The target is a putative 3-methyladenine DNA glycosylase from Bryobacterales.

Target sequence: MILPRAFYARPTVEVARGLLGKRLTMNGRGGRILEVEAYLPCGDEAAHAWRGRTPRTEVLFGPPGHAYVFLNYGMHYCLNVVAEPEGIPGCVLIRAVEGAGDGPGKLTRALGITLEHYGADLTKGPLKIHAAPEVSAMEVTPRIGIRRSALLPLRFRVAL

Starting binder sequence: DKYKYWKIYMNYALSKKRSRKELEKFKKYLEVRMKLAKKEGDKEGYRVYRKFYRETVRLLKKQ

In silico complex, binder last:
Amino acid sequence: MILPRAFYARPTVEVARGLLGKRLTMNGRGGRILEVEAYLPCGDEAAHAWRGRTPRTEVLFGPPGHAYVFLNYGMHYCLNVVAEPEGIPGCVLIRAVEGAGDGPGKLTRALGITLEHYGADLTKGPLKIHAAPEVSAMEVTPRIGIRRSALLPLRFRVAL
Amino acid sequence: DKYKYWKIYMNYALSKKRSRKELEKFKKYLEVRMKLAKKEGDKEGYRVYRKFYRETVRLLKKQ
Repeated sequence: MILPRAFYARPTVEVARGLLGKRLTMNGRGGRILEVEAYLPCGDEAAHAWRGRTPRTEVLFGPPGHAYVFLNYGMHYCLNVVAEPEGIPGCVLIRAVEGAGDGPGKLTRALGITLEHYGADLTKGPLKIHAAPEVSAMEVTPRIGIRRSALLPLRFRVAL
Repeated sequence: DKYKYWKIYMNYALSKKRSRKELEKFKKYLEVRMKLAKKEGDKEGYRVYRKFYRETVRLLKKQ
């Protein structure tokens, strides 16, 4: 079962936690989401939406359940899932997918996710997230590689 | 606790000095969350969001 639009319209933290263990696929290939980071709609200086609505961040202010893809350091693509009701720019970075890679650039390369998927509707089309039981245990830590709002516990990983 | 990490975020966010523009964003966000909590019958969520909404409004009045 594909995750419905309503799943993504929830508070960003609930979307992030709920994505753990769900299966991310591109053209039917993929695996379990093992690690995510939440980027909050306001007061989060590490979030791209912090500086406002720009052509790059436009999708974050649109309907939830869409992909926000960007090229990081000119080196690799990062996949984010838009969360919160339209107009509220929360998103969730996918950091690891079982069988596709442990790292945001590694997984997008393995799954063929590029800027072509910017704005892709996750409830239909080739890039999808499938329902699965909630994970029973997770680790919660600060996010990786950021300077501002660095102490917020917004990185969620499936616990072993 | 459904609201644990959201409350950590809001406590952090409102413990810092924020510009009027940033506080207006918090206010708008909390209005959306309160409206949805009411629509969904989520009384606990409504109380949580309203607490932070009132604090945000108070801070705006100090600007």

All structures and binding changes here are computed rather than measured, reflecting how a predictive model judges each variant's interface.

Q: The first trial puts phenylalanine in place of both Trp6 and Tyr9, and lysine in place of Asn11, in the binder's first helix. Trp6 grazes target Pro11, Tyr9 packs against target Leu40 and Cys42 and hydrogen-bonds to the latter's backbone, and Asn11 makes no steady contact. How is the predicted favourability of binding affected?

A: It goes up, and this variant becomes the current lead. Phe6 packs on target Pro11 and makes a backbone hydrogen bond to Glu14, while Phe9 lies against target Leu40 and Leu152. Binder Lys11 stays free, and binder Tyr5 gains contacts. Phenyl rings may suit these nonpolar patches, though no substitution is isolated.

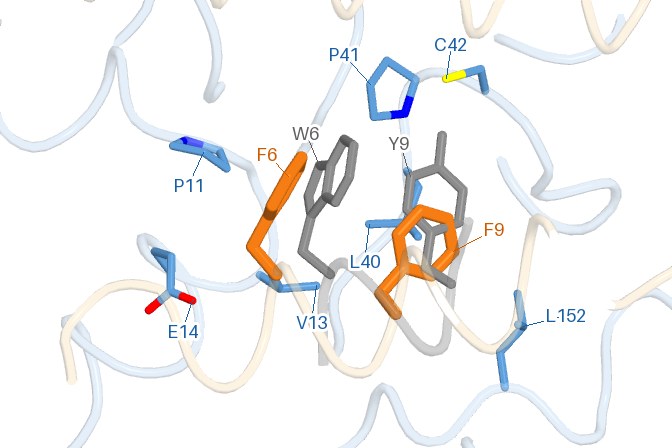
Phenylalanine in place of Tyr9 and Trp6 near target Pro11, Glu14, Leu40 and Leu152, with old side chains gray, new ones orange and target residues blue. Throughout, dashed lines are the polar contacts of just the one model drawn; the text counts only contacts that most of the models share.

Q: The binder receives arginine in place of Tyr12, methionine in place of Phe26 and glutamate in place of Arg33. Tyr12 touches target Leu152. In the second helix, Phe26 covers target Cys42 and Gly43, while Arg33 forms a salt bridge with target Glu84, hydrogen-bonds to the Ala9 and Arg10 backbone, and packs on Pro11 and Pro85. How does predicted affinity change?

A: It falls sharply, and no reliable pose emerges. Glutamate may be repelled by target Glu84, and the loss of two aromatic rings could contribute.

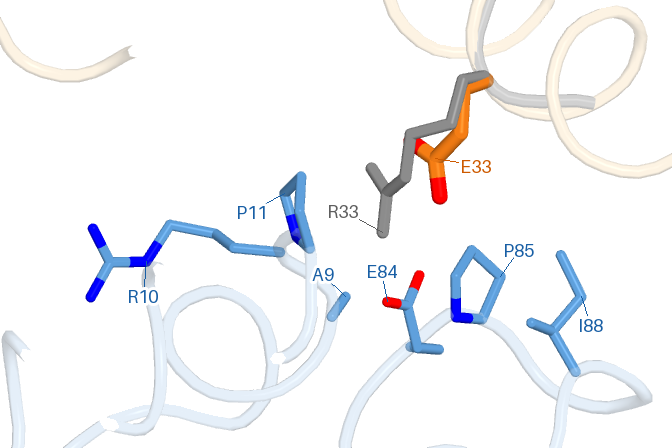
Glutamate in place of Arg33, overlaid on the lead's pose near target Arg10, Pro11 and Glu84.

Q: Does the binder gain from methionine in place of Lys2, leucine in place of Phe26 and glutamine in place of Arg33? Lys2, in the opening loop, brushes target Glu14, while the other two meet target Cys42 and Glu84, respectively.

A: No, predicted binding is greatly reduced. Met2 reaches target Arg10, Leu26 only grazes Cys42, and Gln33 hydrogen-bonds to Glu84 and touches Ile88. Binder Tyr5 leaves target Val13, Val140 and Phe156, suggesting that the disturbance spreads across the interface.

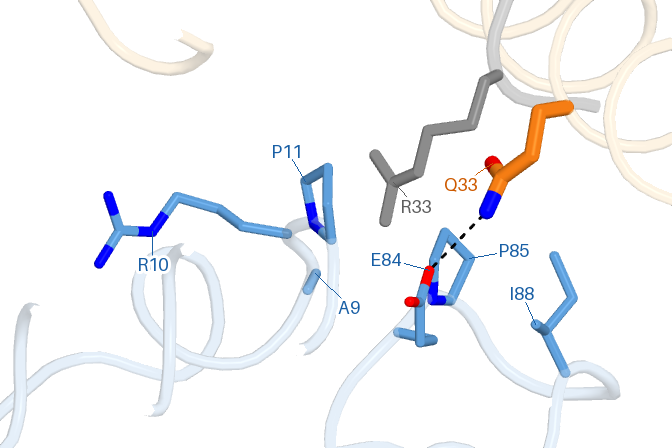
Glutamine in place of Arg33, near target Glu84 and Ile88.

Q: How should a binder with arginine in place of Lys4, glutamine in place of Phe6 and tryptophan in place of Tyr49 rank? Lys4 skims target Glu14, while Phe6 and the third helix's Tyr49 both rest on target Pro11.

A: Below the current lead in predicted binding. Trp49 keeps the proline contact, but Gln6 scarcely reaches it and Arg4 has no steady partner. A polar amide probably covers proline less well than a phenyl ring.

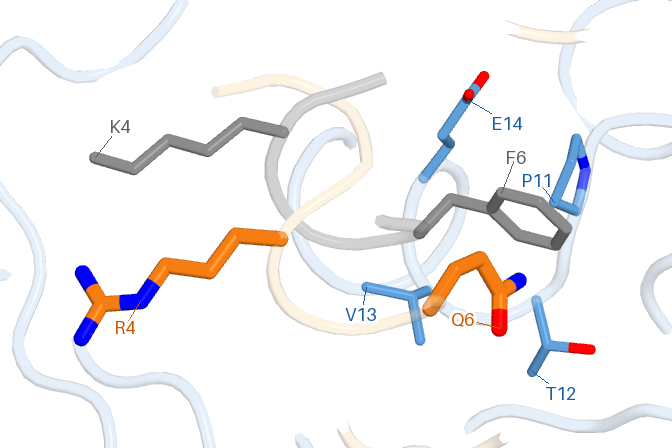
Glutamine in place of Phe6 and arginine in place of Lys4, near target Pro11 and Glu14.

Q: How is binding affected by tryptophan in place of binder Tyr3, which brushes target Glu14 from the opening loop, and glutamate in place of binder Arg33, the partner of target Glu84?

A: Its predicted favourability drops steeply, with no dependable pose. Both Glu33 variants behave this way, consistent with charge repulsion, although Trp3 may contribute.

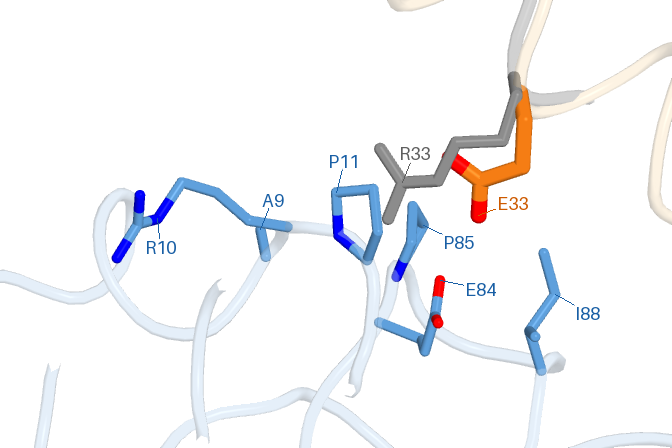
Glutamate in place of Arg33, near target Pro11, Glu84 and Pro85.

Q: How does affinity change with glutamate in place of binder Tyr3, at the edge of target Glu14, and valine in place of binder Phe6, which covers target Pro11?

A: It is predicted to fall a long way. Neither new residue holds a contact, and binder Tyr5 loses target Glu14 and Met138. Valine is probably too short to reach the proline, and Glu3 brings negative charge near an acidic target residue.

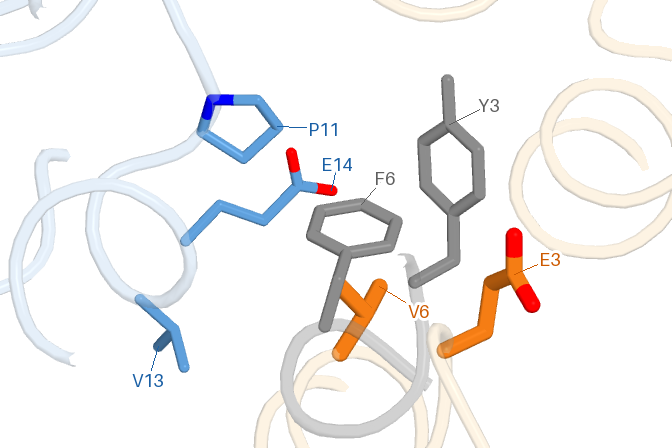
Valine in place of Phe6 and glutamate in place of Tyr3, near target Pro11 and Glu14.

Q: Binder Lys4 only skims target Glu14, as does Arg18, in the loop after the first helix, with target Gly43. Do asparagine in place of Lys4 and methionine in place of Arg18 enhance binding?

A: No, they reduce predicted binding. Asn4 still skims target Glu14, and Met18 has no steady contact. The contacts explain little, though removing positive charges may weaken attraction to nearby acidic target residues.

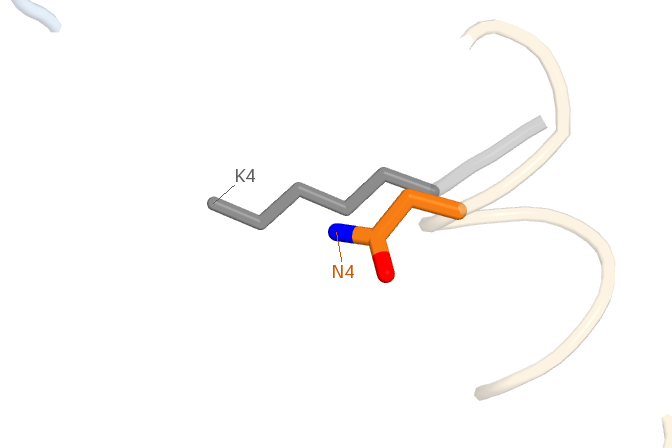
Asparagine in place of Lys4, with no target residue close enough to be drawn.

Q: Where should the binder rank with lysine in place of both Tyr12, which packs on target Leu152, and Arg33, which spans target Pro11, Glu84 and Pro85?

A: Below the current lead in predicted binding. Lys12 touches target Pro153. Lys33 keeps the salt bridge and meets target Ile88, but loses the prolines and backbone hydrogen bonds, while binder Tyr5 sheds nonpolar contacts. Preserving the charge at position 33 apparently does not preserve the fit.

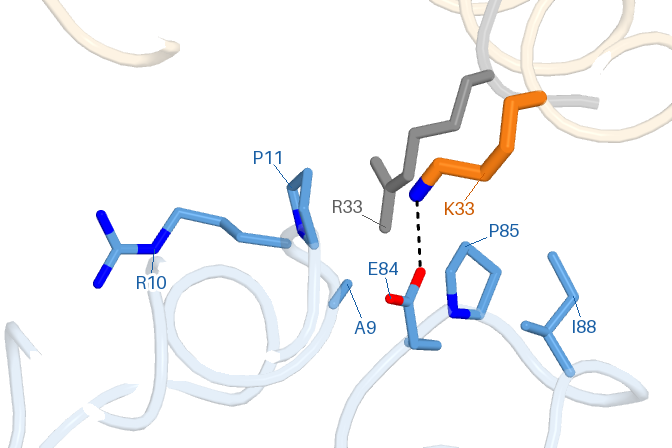
Lysine in place of Arg33, near target Glu84 and Ile88.

Q: The binder takes phenylalanine in place of Tyr3 and tyrosine in place of both Phe9 and Phe26. Tyr3 grazes target Glu14, Phe9 touches Leu40 and Leu152, and Phe26 covers Cys42 and Gly43. What happens to the favourability of binding?

A: It is predicted to go down. Phe3 changes little. Tyr9 regains its hydrogen bond to the backbone of target Cys42 but loses Leu152, and Tyr26 loses target Gly43. The added hydroxyls may cost more in packing and shed water than they return.

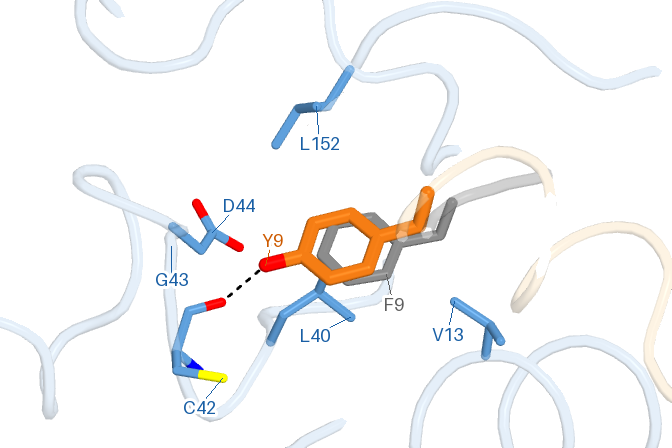
Tyrosine in place of Phe9, near target Leu40, Cys42 and Leu152.

Q: How does affinity respond to leucine in place of binder Phe9, which lies against target Leu40 and Leu152, and tyrosine in place of Lys25, a second-helix binder residue grazing target Cys42 and Trp50?

A: Predicted affinity drops sharply, and the pose is uncertain. Leucine may not fill the ring's space, or Tyr25 may crowd the interface.

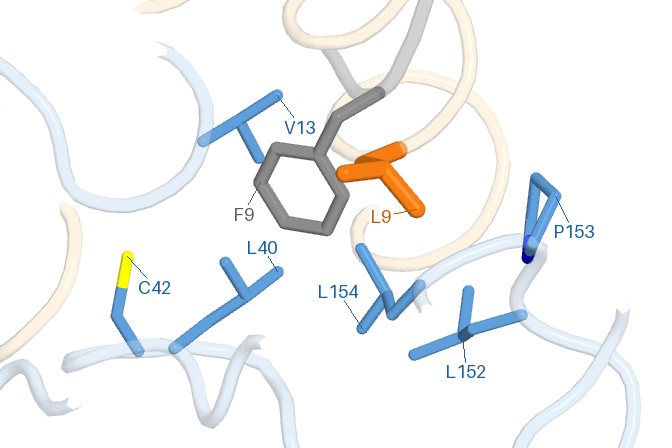
Leucine in place of Phe9, near target Leu40 and Leu152.

Q: Is binding enhanced by leucine in place of binder Phe9, beside target Leu40, together with glutamine in place of binder Arg33, beside target Glu84 and the prolines?

A: No, predicted binding is much weaker. Leu9 trades its predecessor's partners for target Val13, Pro153 and Leu154, and Gln33 has only a hydrogen bond to target Glu84. Binder Tyr5 and Tyr49 also lose contacts. Both substitutions have fared badly in other combinations, so either could be responsible.

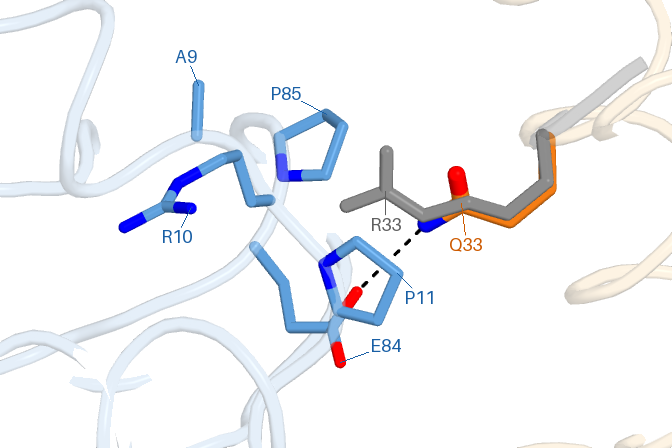
Glutamine in place of Arg33, near target Pro11, Glu84 and Pro85.

Q: How should the binder rank with methionine in place of Tyr3, which brushes target Glu14, and leucine in place of Arg33, which pairs with target Glu84 and packs on Pro11 and Pro85?

A: Above the current lead in predicted binding, so it takes over, carrying Met3 and Leu33 forward. Met3 still only brushes target Glu14. Leu33 gives up the salt bridge and hydrogen bonds but keeps both prolines. A nonpolar side chain may cover those rings without the cost of burying a charge.

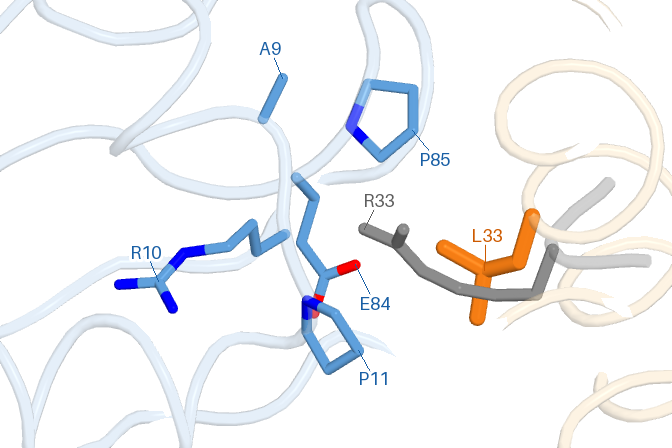
Leucine in place of Arg33, near target Pro11 and Pro85.

Q: The next trial puts isoleucine in place of binder Tyr5, valine in place of Tyr29 and tryptophan in place of Leu33. In the first helix, Tyr5 packs on target Val13, Arg17, Met138, Val140 and Phe156. In the second, Tyr29 packs on target Pro41, Cys42 and Ile88 and hydrogen-bonds to Glu84, while Leu33 covers the prolines. How is the favourability of binding affected?

A: It is predicted to stay about the same, so the lead stands. The pose shifts, and binder Phe6 and Tyr49 leave target Pro11. Ile5 retains target Val13, Val140 and Phe156. Val29 loses target Glu84, but Trp33 hydrogen-bonds to it and packs on Pro11 and Pro41, perhaps compensating for the smaller neighbour.

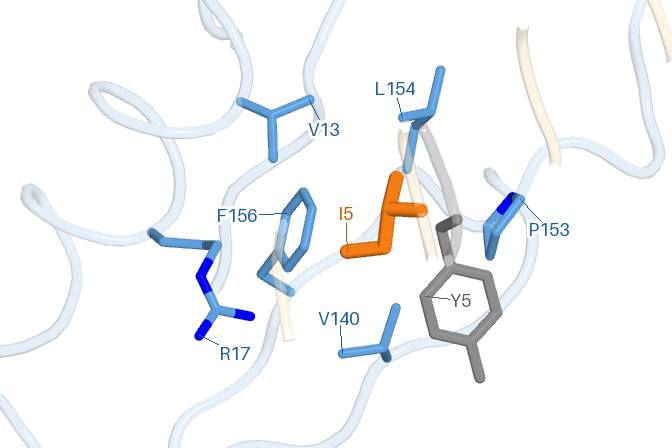
Isoleucine in place of Tyr5, with the old binder overlaid on the new pose near target Val13, Val140 and Phe156.

Q: How does affinity change with histidine in place of binder Lys2, methionine in place of Glu22 and methionine in place of Val32? Lys2 grazes target Glu14, and in the second helix Glu22 grazes target Trp50 while Val32 packs on Pro85 and Ile88.

A: It is predicted to fall greatly. His2 changes little, Met22 meets target Gly43, and Met32 keeps only target Ile88. Binder Leu33 loses target Pro85, and binder Tyr5 loses Val140 and Phe156. Longer side chains may unseat the second helix.

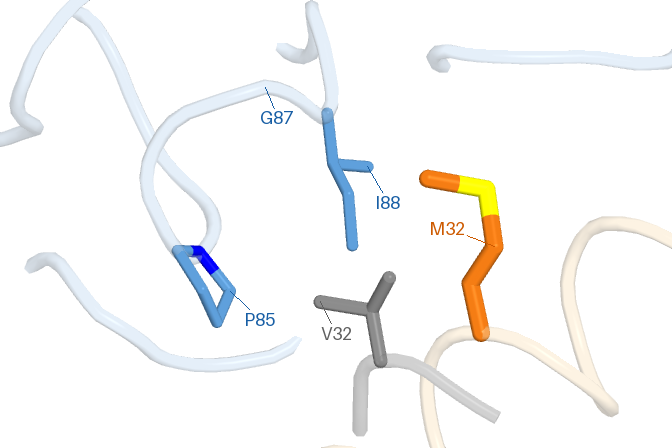
Methionine in place of Val32, near target Pro85 and Ile88.

Q: Does the binder benefit from histidine in place of Phe9, proline in place of Arg18 and phenylalanine in place of Tyr29? Phe9 rests on target Leu40, Arg18 skims Gly43, and Tyr29 hydrogen-bonds to Glu84.

A: No, predicted binding is far poorer, without a reliable pose. Histidine brings polarity to a nonpolar site, proline restricts the loop, and phenylalanine lacks the hydrogen-bonding hydroxyl. Any of these could matter.

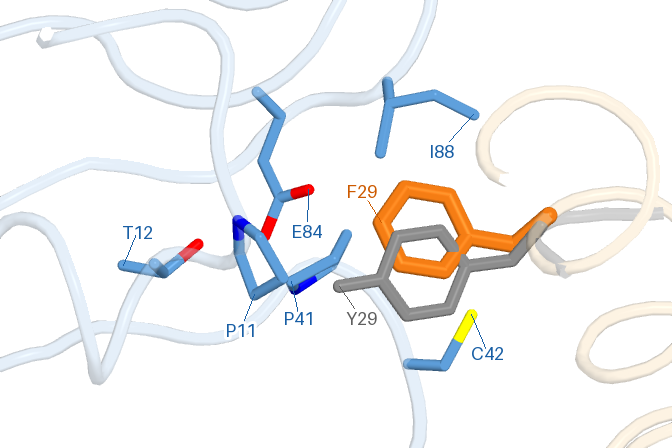
Phenylalanine in place of Tyr29, overlaid on the lead's pose near target Pro41, Glu84 and Ile88.

Q: Where should the binder rank with threonine in place of Glu22, which skims target Trp50, and methionine in place of Tyr49, which rests on target Pro11?

A: Far below the current lead in predicted binding. Neither new residue keeps a steady contact. Losing a ring against the proline may matter, as may threonine's weaker preference for helices.

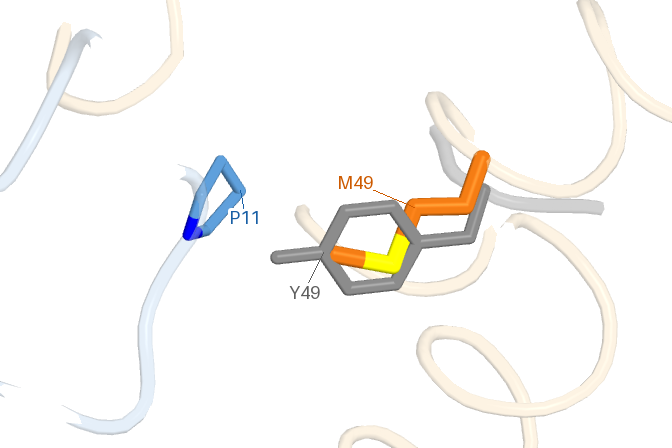
Methionine in place of Tyr49, near target Pro11.

Q: How is binding affected by tyrosine in place of binder Met3, near target Glu14, and glutamine in place of binder Tyr12, which packs on target Leu152?

A: Its predicted favourability is essentially unaffected, and the lead stands. Tyr3 brushes target Glu14, and Gln12 grazes target Leu152 and Pro153. Both positions seem to tolerate these swaps, suggesting that Leu33, more than Met3, accounts for the earlier gain.

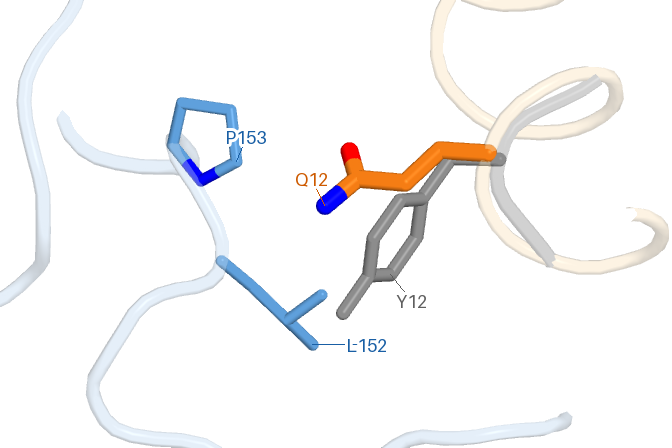
Glutamine in place of Tyr12, near target Leu152 and Pro153.

Q: How does affinity change with asparagine in place of binder Lys4, which now makes a backbone hydrogen bond with target Glu14, and tryptophan in place of binder Glu22, at the edge of target Trp50?

A: Predicted affinity falls steeply, and no trustworthy pose is found. Asparagine may weaken the first helix. Every variant replacing Glu22 fares badly, whatever the replacement's size, but its slight contact does not explain why.

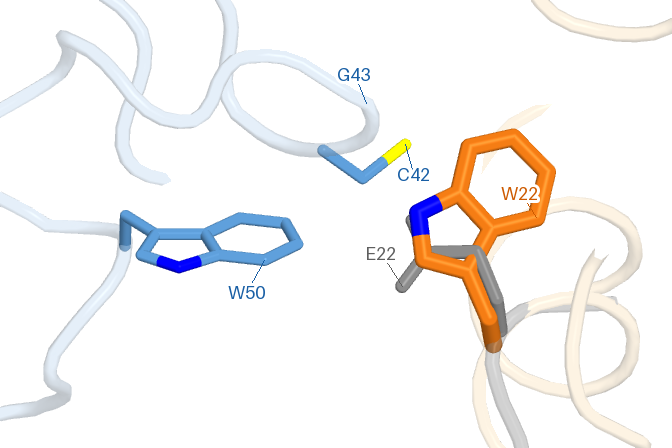
Tryptophan in place of Glu22, near target Cys42, Gly43 and Trp50.

The best design overall carries Met3, Phe6, Phe9, Lys11 and Leu33. It has a confidently modelled interface and is predicted to bind far better than the starting binder.

Final binder sequence: DKMKYFKIFMKYALSKKRSRKELEKFKKYLEVLMKLAKKEGDKEGYRVYRKFYRETVRLLKKQ

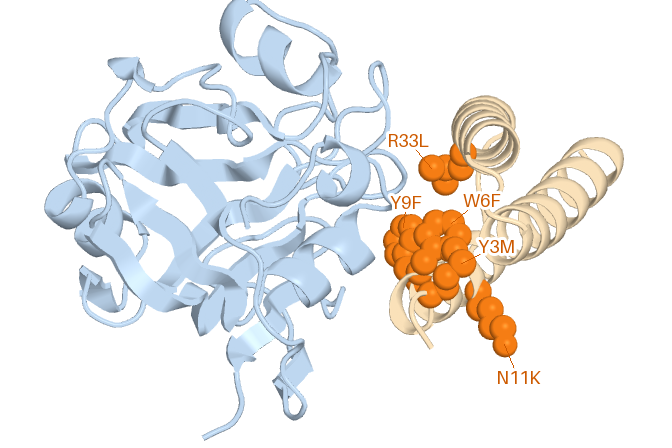
The final complex, with the target pale blue, the binder pale orange and side chains that differ from the start as orange spheres.

The predictions favor a largely nonpolar binding face. In the binder's first helix, they favor a hydrophobic side chain at position 5 against target Val13, Val140 and Phe156, phenylalanine at 6 on target Pro11, and phenylalanine at 9 on target Leu40. Backbone hydrogen bonds around target Glu14 accompany this packing.

In the second helix, they favor Phe26 over target Cys42 and Gly43, compact Val32 against target Pro85 and Ile88, and Leu33 on target Pro11 and Pro85, with binder Leu36 also touching Pro85. Binder Tyr29 supplies packing and a hydrogen bond to target Glu84, although Val29 with Trp33 and Ile5 does about as well. An aromatic ring at binder position 49 adds cover for target Pro11.

The predictions disfavor glutamate, glutamine or lysine at binder position 33, small or polar residues at 6, positive charge at 12, and replacing Phe9, Phe26, Lys4 or Glu22. Because every trial combines substitutions, each of these preferences remains an inference.